Designing a minibinder against N-alpha-acetyltransferase 40

How can a small helical protein cover exposed hydrophobic side chains when charged groups lie all around them? This site on N-alpha-acetyltransferase 40 from Sclerotiniaceae mixes aromatic and aliphatic residues with aspartates, glutamates and arginines. Burying nonpolar surface is generally favorable, but any charge taken out of water along with it needs a new partner.

Target sequence: MTSSDSIAIACAKSLEDFERDYMPPRSSYALYNTSPQSEDVAVKSYKLGLYKPGTLCSQDLTACLELVEVTSGKHYRESRQGWSGRRKRSEMELWDLRYLVVREVGLGIGEGEGEGEWEDDEDAEGVGNRGGSEKAGEEIIVEERGEEGEGEGEGEGEIKGFMSFMPTFEDGIKVVYLYEIHLMDELRGTGLGTHLMSLLASIARAIPGVEKTMLTCFTANEAALKFYKKLGYEKDEYSPEPKRLKGGKVLENDYVILSKRVERTGDERVGDEEDSKEVGVGKGKRKRRV

Starting minibinder, 79 residues: MSFDDEDDEEDEAILERFMEKVEKLEKEGKLDFKESFNAQARKILKEIVDTSNEKKFNKIFSKALRYFREVYFFDFNKL

The predicted pose of the binder on its target:
Amino acid sequence: MTSSDSIAIACAKSLEDFERDYMPPRSSYALYNTSPQSEDVAVKSYKLGLYKPGTLCSQDLTACLELVEVTSGKHYRESRQGWSGRRKRSEMELWDLRYLVVREVGLGIGEGEGEGEWEDDEDAEGVGNRGGSEKAGEEIIVEERGEEGEGEGEGEGEIKGFMSFMPTFEDGIKVVYLYEIHLMDELRGTGLGTHLMSLLASIARAIPGVEKTMLTCFTANEAALKFYKKLGYEKDEYSPEPKRLKGGKVLENDYVILSKRVERTGDERVGDEEDSKEVGVGKGKRKRRV
Amino acid sequence: MSFDDEDDEEDEAILERFMEKVEKLEKEGKLDFKESFNAQARKILKEIVDTSNEKKFNKIFSKALRYFREVYFFDFNKL
Repeated sequence: MTSSDSIAIACAKSLEDFERDYMPPRSSYALYNTSPQSEDVAVKSYKLGLYKPGTLCSQDLTACLELVEVTSGKHYRESRQGWSGRRKRSEMELWDLRYLVVREVGLGIGEGEGEGEWEDDEDAEGVGNRGGSEKAGEEIIVEERGEEGEGEGEGEGEIKGFMSFMPTFEDGIKVVYLYEIHLMDELRGTGLGTHLMSLLASIARAIPGVEKTMLTCFTANEAALKFYKKLGYEKDEYSPEPKRLKGGKVLENDYVILSKRVERTGDERVGDEEDSKEVGVGKGKRKRRV
Repeated sequence: MSFDDEDDEEDEAILERFMEKVEKLEKEGKLDFKESFNAQARKILKEIVDTSNEKKFNKIFSKALRYFREVYFFDFNKL
């Protein structure tokens, strides 16, 4: 029985155990209200759910795959690998992946609010309905009630974004690798991408021994590169260098590997096991998830 | 990777044995792609490498795990 392989332990956990052991409390991460750019427009709420490939139904996985194509398909088609939805779908089914899926919360907001549905909400909260915590509305309190509010029903609202990641080893180091992060255009500028990346960092801090988070990014995707740089990501020391061939030809890479060290202040047992001896900068690894 | 490092030859031999074992398990239908890749790869590699040096093991394990994922998912269309 492997005694201290925290990566194998993390990958073997059920969703419930993974959430309990590595995620912030659900109440602190699972509901995201859009930030300032939307305050005078109705605040839109988004709900984050944690999944494994086997718990996303086929239709939801297809929606996520469509997001990858919409947001990055051009970069794939311009890259050496090209775009194959079938291959990408297979990669998205890697067992050790975990998904945070972003869904719009039901929105029967304004329209008809004076009529169609009752301003339940404006008042709903105040309704103190005897029903106790039920109230409709969504999210009232994590309990399940749910009657109209349908929160549950449409809490399954349309998928508007997702992030997938995997605890794993790279270059002999325990890492959390970000495989995909994709948001519909309406979510740009709302802070949700930063929220997802902060959750990634929290997960990496919670898994013992993880030293950094890592990702692969197309060099042509300048917006993503800028986003990661603002979050403190830097080129990883093992990111491949251009390959020089005989005849003077240089093969440039169409991607870069970025990483950011995990920040821990509690100083846990992994302390100084940093082992600085860089073992011969081997670079020859290549990440295909691009 | 260059082979002027003596350990490189040993690592390459270990990785070759790792890949042979994975291929055999796949042909026998014992490789379950719905199980954790990390756990399966680690179990297979432990049958090949007997070392108490955890850092050396993790370095080779990292290479083995990458090969396991890239080979099988890059060629997943072999259905």

Every structure and binding effect described here is predicted by computer, not measured. Each round edits the template, meaning the best design so far, and all edits are to binder residues.

Round 1 makes Lys34Pro in a loop. The starting design has no reliable placement on the target, so none of its residues has known contacts. The edit is expected to reduce affinity. Proline restricts the backbone, which may not suit this loop.

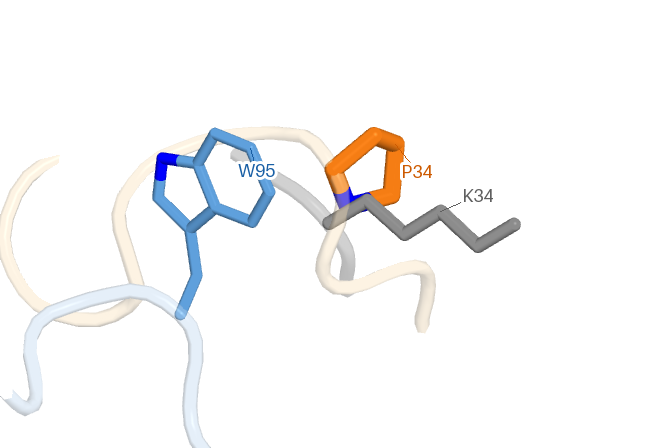
Lys34Pro beside target Trp95, with the old side chain gray, the new one orange and target residues blue. In every panel, a dashed line is a polar contact in that particular model; the text goes by what most predictions agree on, which may be fewer bonds.

Round 2 changes loop positions with Phe33Leu/Lys34Gly/Lys78Ile. Predicted affinity falls. The variant also lacks a dependable pose, so contacts offer no explanation.

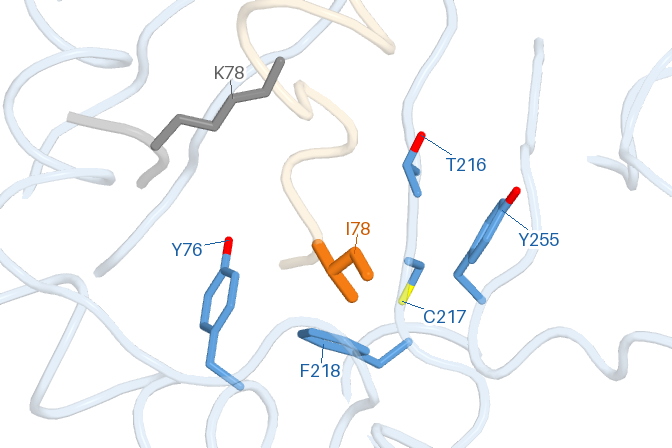
Lys78Ile near target Tyr76, Thr216 and Phe218, with the old binder laid onto the new pose.

Round 3, Glu35Leu/Arg42Leu/Phe74Leu, puts leucine into a loop, helix 2 and helix 3. Weaker binding is expected, and the docking remains uncertain.

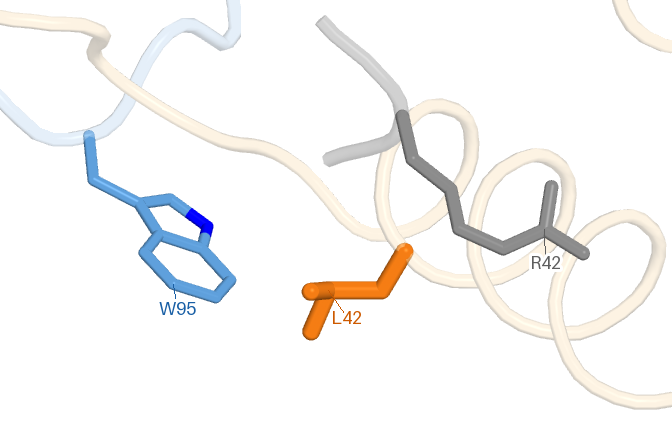
Arg42Leu near target Trp95, with the old binder laid onto the new pose.

Round 4 tries Lys46Tyr/Ser62Asp/Phe73Asn across helices 2 and 3. The set is expected to reduce affinity. No clear interface emerges, though the modest helix propensity of aspartate and asparagine could play a part.

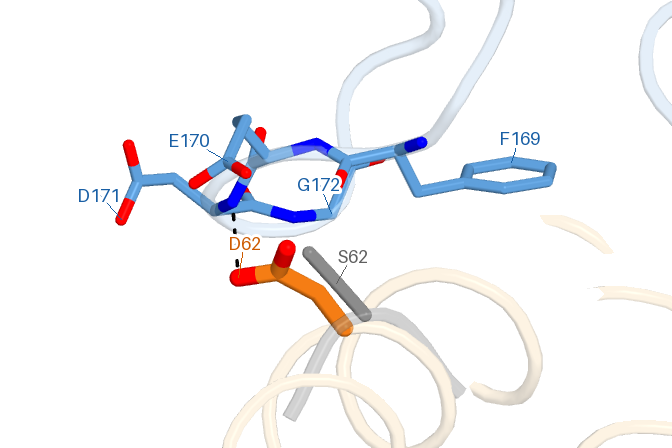
Ser62Asp beside target Phe169, Glu170, Asp171 and Gly172.

Round 5 redistributes charge along helix 3 through Lys59Val/Ser62Arg/Glu70Lys. Computed affinity declines, again with no trustworthy pose to interpret.

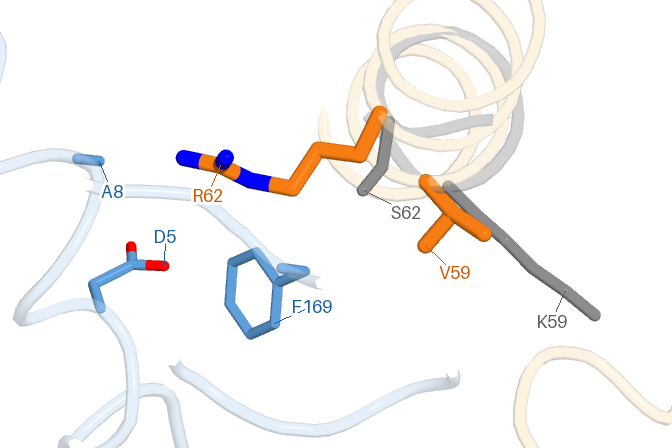
Ser62Arg and Lys59Val near target Asp5, Ala8 and Phe169, with the old binder laid onto the new pose.

Round 6 replaces a loop acid with a branched hydrophobe, Glu35Ile. Affinity is expected to stay about the same. The placement is still unresolved, and the edit is not kept.

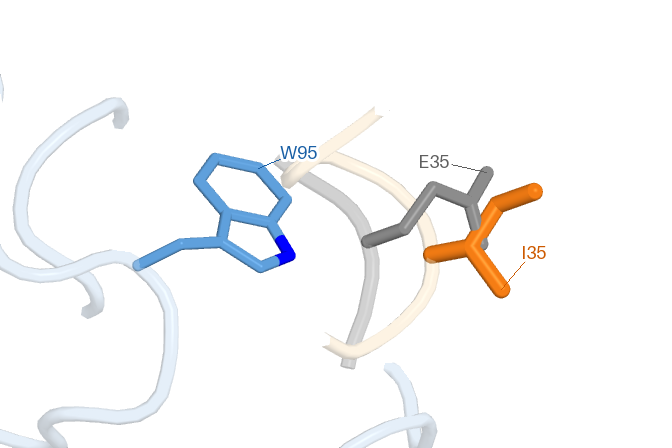
Glu35Ile near target Trp95, with the old binder laid onto the new pose.

Round 7 combines loop and helix 3 changes in Phe33Lys/Ala64Leu/Phe73Gly/Leu79Ile. Predicted affinity is essentially unchanged, so the starting design remains the template. A pose does emerge, with binder Lys33 against target Trp95 and binder Gly73 grazing target Leu94, but these contacts bring no evident advantage.

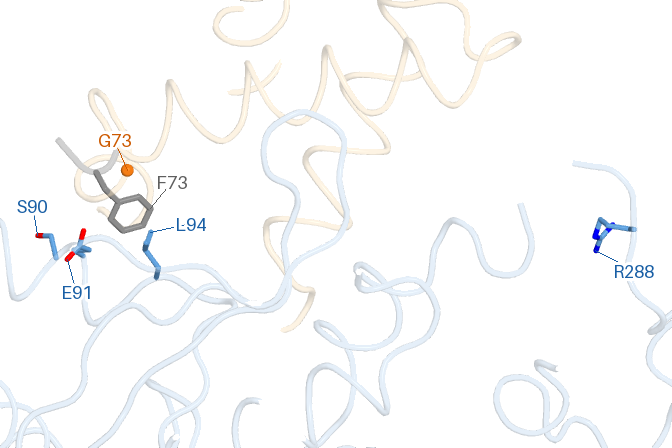
Phe73Gly near target Ser90, Glu91 and Leu94.

Round 8 introduces Lys34Gly/Arg66Tyr/Phe74Tyr/Phe76Arg, the first in a loop and the rest in helix 3. Together they are expected to enhance affinity, and this variant becomes the template. It has a defined pose, yet binder Tyr74 only brushes target Arg87 and the other new residues make no consistent contact. The benefit may be indirect, perhaps through loop flexibility or a more polar helix end. No single edit can take the credit, and Lys34Gly was also in the set rejected in round 2.

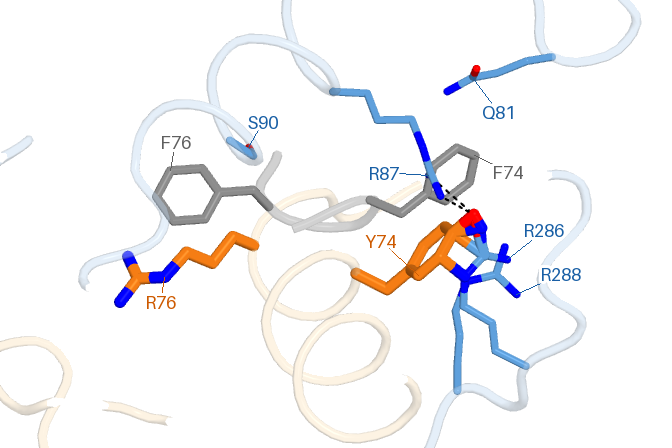
Phe74Tyr and Phe76Arg near target Gln81, Arg87 and Ser90.

Round 9 makes Phe61Leu/Ser62Asn/Leu79Asp. In helix 3 of the template, Phe61 rests on target Phe169, while Ser62 lies against target Phe169, Glu170 and Asp171 and hydrogen-bonds to the Gly172 backbone. The binder's terminal Leu79 has no stable partner. A large gain in affinity is predicted, and all three edits enter the template.

In the shifted pose, binder Leu61 still meets target Phe169, binder Asn62 hydrogen-bonds to the backbone of target Phe169 and Asp171, and the backbone of binder Asp79 bonds to target Arg86. Binder Gly34 and Ser36 now engage target Trp95 and binder Tyr66 bonds to target Glu170, although binder Phe37 and Leu65 lose some packing. A smaller residue at 61 may let the helix settle differently, and an acidic tail plausibly suits the nearby target arginines, but these effects are not separated.

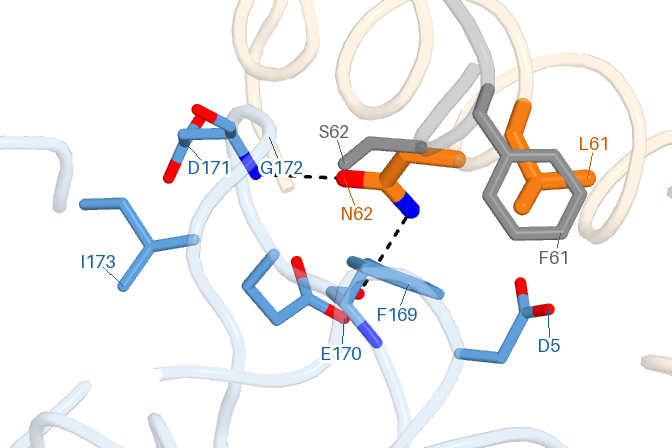
Ser62Asn and Phe61Leu beside target Phe169, Glu170, Asp171 and Gly172.

Round 10 applies Glu70Asp/Tyr72Phe/Phe73Tyr/Arg76Leu to helix 3. Binder Glu70 and Arg76 form salt bridges with target Arg87 and Glu93, respectively. Binder Tyr72 hydrogen-bonds to the target Ser90 backbone and touches Leu94, while binder Phe73 nestles among target Arg87, Ser90, Glu91 and Leu94. The edits are expected to reduce affinity greatly, and the binder loses its defined pose. Although several look conservative, they shorten an acid, remove a bonding hydroxyl, add a hydroxyl to a packed ring and delete a charge, any of which could be responsible.

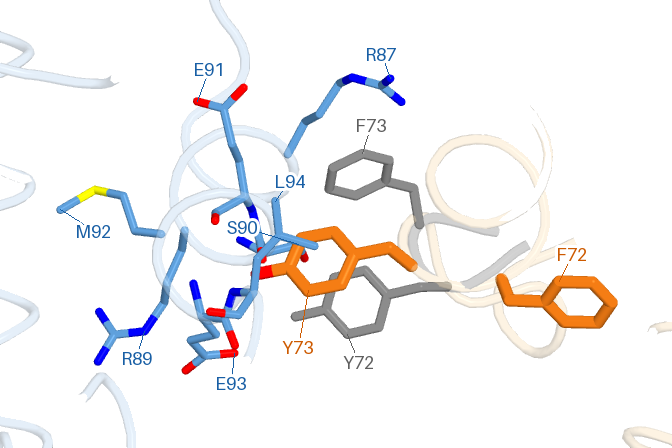
Phe73Tyr and Tyr72Phe near target Arg87, Ser90, Glu91 and Leu94, with the variant laid onto the earlier design's pose.

Round 11 tests Asn62Ser alone, replacing the amide that bonds to the backbone of target Phe169 and Asp171. This reversal is expected to enhance affinity, and it is carried forward. Serine stays against target Phe169 and bonds to the Gly172 backbone. As the pose adjusts, binder Leu65 regains target Phe169, while binder Tyr66 loses its bond to target Glu170. The shorter side chain probably allows closer nonpolar packing. The gain in round 9 therefore seems to come from Phe61Leu, Leu79Asp or both.

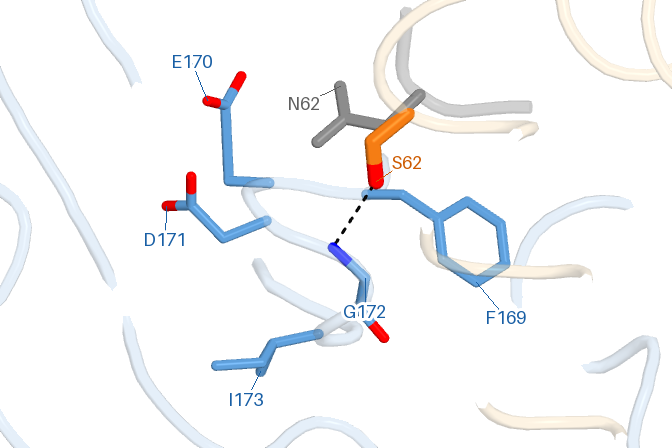
Asn62Ser beside target Phe169, Asp171 and Gly172.

Round 12 makes Asp4Trp/Phe37Met/Asn77Trp. Binder Asp4 has no regular contact, binder Phe37 in helix 2 covers target Leu94 and Trp95, and binder Asn77 hydrogen-bonds to target Arg86. Much weaker binding is expected. Met37 keeps the phenylalanine's partners, but Trp77 lies on target Ser90 without the arginine bond. In the shifted pose, binder Gly34 and Ser36 also lose their hold on target Trp95 and Asp96. Those losses likely outweigh the packing gained nearby.

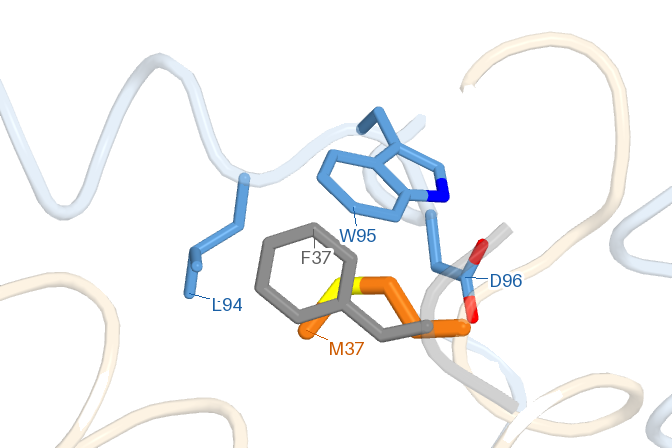
Phe37Met against target Leu94, Trp95 and Asp96.

Round 13 tries Lys59Arg/Tyr72Leu/Arg76Gln. Binder Lys59 skims target Gly172, binder Tyr72 engages target Ser90 and Leu94, and binder Arg76 pairs with target Glu93 while its backbone bonds to target Arg86. Predicted affinity drops sharply. Arg59 is as peripheral as the lysine, and neither Leu72 nor Gln76 keeps a steady contact. The shorter replacements probably cannot reach the target helix, and a new salt bridge from binder Arg69 to target Glu170 appears not to compensate.

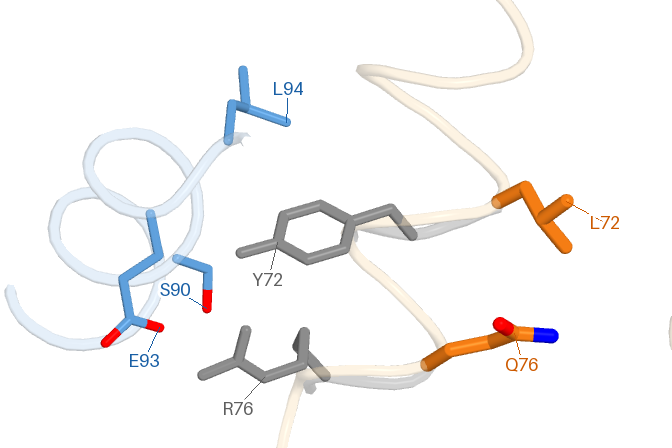
Tyr72Leu and Arg76Gln near target Ser90, Glu93 and Leu94.

Round 14 brings Met1His/Glu35Met/Asn58Leu/Tyr66His. Binder Asn58 sits against target Phe169 and Gly172, binder Glu35 just reaches target Trp95, and the other two have no lasting contact. The combination is expected to reduce affinity substantially. The pose shifts, but Leu58 and Met35 keep the same neighbors, and His66 bonds to target Glu170 and touches Arg289. The contacts do not explain the loss.

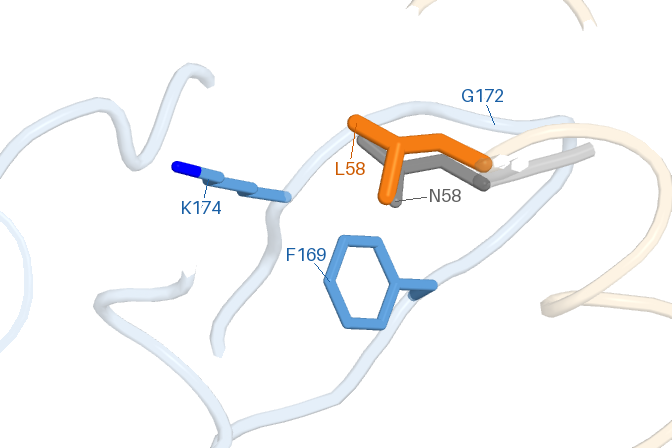
Asn58Leu beside target Phe169, Gly172 and Lys174.

Round 15 makes Lys59Ile/Asn77Pro/Asp79Ile. Binder Lys59 lightly touches target Gly172, while binder Asn77 and Asp79 hold target Arg86 by a hydrogen bond and a salt bridge, respectively. A large loss of affinity is predicted. The binder adopts a different pose, with its Pro77 on target Glu91 and Tyr179 and its Ile79 against target Leu178, Glu180 and Tyr228. This new packing seems a poor exchange for the polar grip on the arginine, and proline may also distort the helix end.

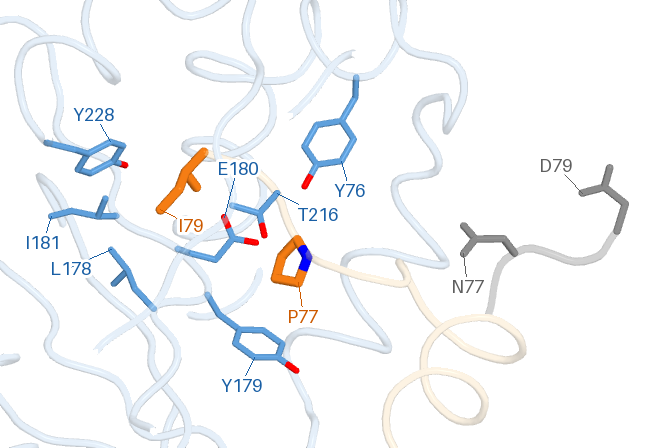
Asp79Ile and Asn77Pro near target Leu178, Tyr179, Glu180 and Tyr228, with the old binder laid onto the new pose.

Round 16 uses Asn77Pro/Lys78Leu/Asp79Ile, replacing the same partners of target Arg86 and the lysine between them, which only grazes it. Affinity is expected to fall steeply. Pro77 and Ile79 find much the same surface as in round 15, and Leu78 lodges against target Tyr76, Thr216, Phe218 and Tyr255. Meanwhile, binder Gly34 loses its bond to target Trp95 and binder Arg76 its bridge to target Glu93. Both rounds suggest that a hydrophobic tail finds other partners at the expense of the existing interface.

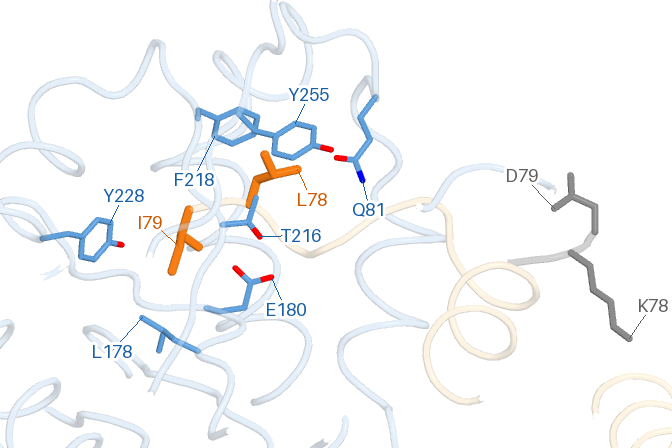
Asp79Ile and Lys78Leu near target Leu178, Thr216, Phe218 and Tyr255, with the old binder laid onto the new pose.

The best design overall is the template from round 11, which carries Lys34Gly/Phe61Leu/Arg66Tyr/Phe74Tyr/Phe76Arg/Leu79Asp. It has a confidently modelled interface and is predicted to bind far more strongly than the start.

Final sequence: MSFDDEDDEEDEAILERFMEKVEKLEKEGKLDFGESFNAQARKILKEIVDTSNEKKFNKILSKALYYFREVYFYDRNKD

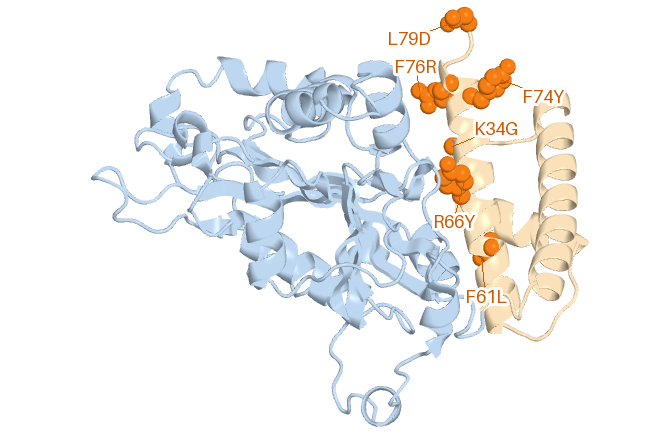
The final complex, with the target pale blue, the binder pale orange and side chains that differ from the start as orange spheres.

The predictions favor a binder that spans three neighboring patches. At target Leu94, Trp95 and Asp96, they favor an aromatic Phe37 on the binder, supported by hydrogen bonds from Gly34, Ser36 and Asn38, with binder Arg42 pairing with target Asp5 nearby. Around target Phe169, they favor leucines at binder positions 61 and 65, alongside Asn58 and a small Ser62 that bonds to the target Gly172 backbone. Binder Arg69 links these regions by touching target Leu94 and bonding to Thr168. Along the target helix, they favor binder Tyr72 for its ring and hydroxyl, Phe73 for packing, a positive Arg76 opposite target Glu93, and polar Asn77 and acidic Asp79 opposite target Arg86.

The predictions disfavor asparagine in place of serine at 62, a hydrophobic tail with proline at 77, and sets of edits that strip the polar groups from 72 and 76. Among these preferences, only the one at 62 rests on an isolated edit, and the rest are inferred from grouped edits and modelled contacts.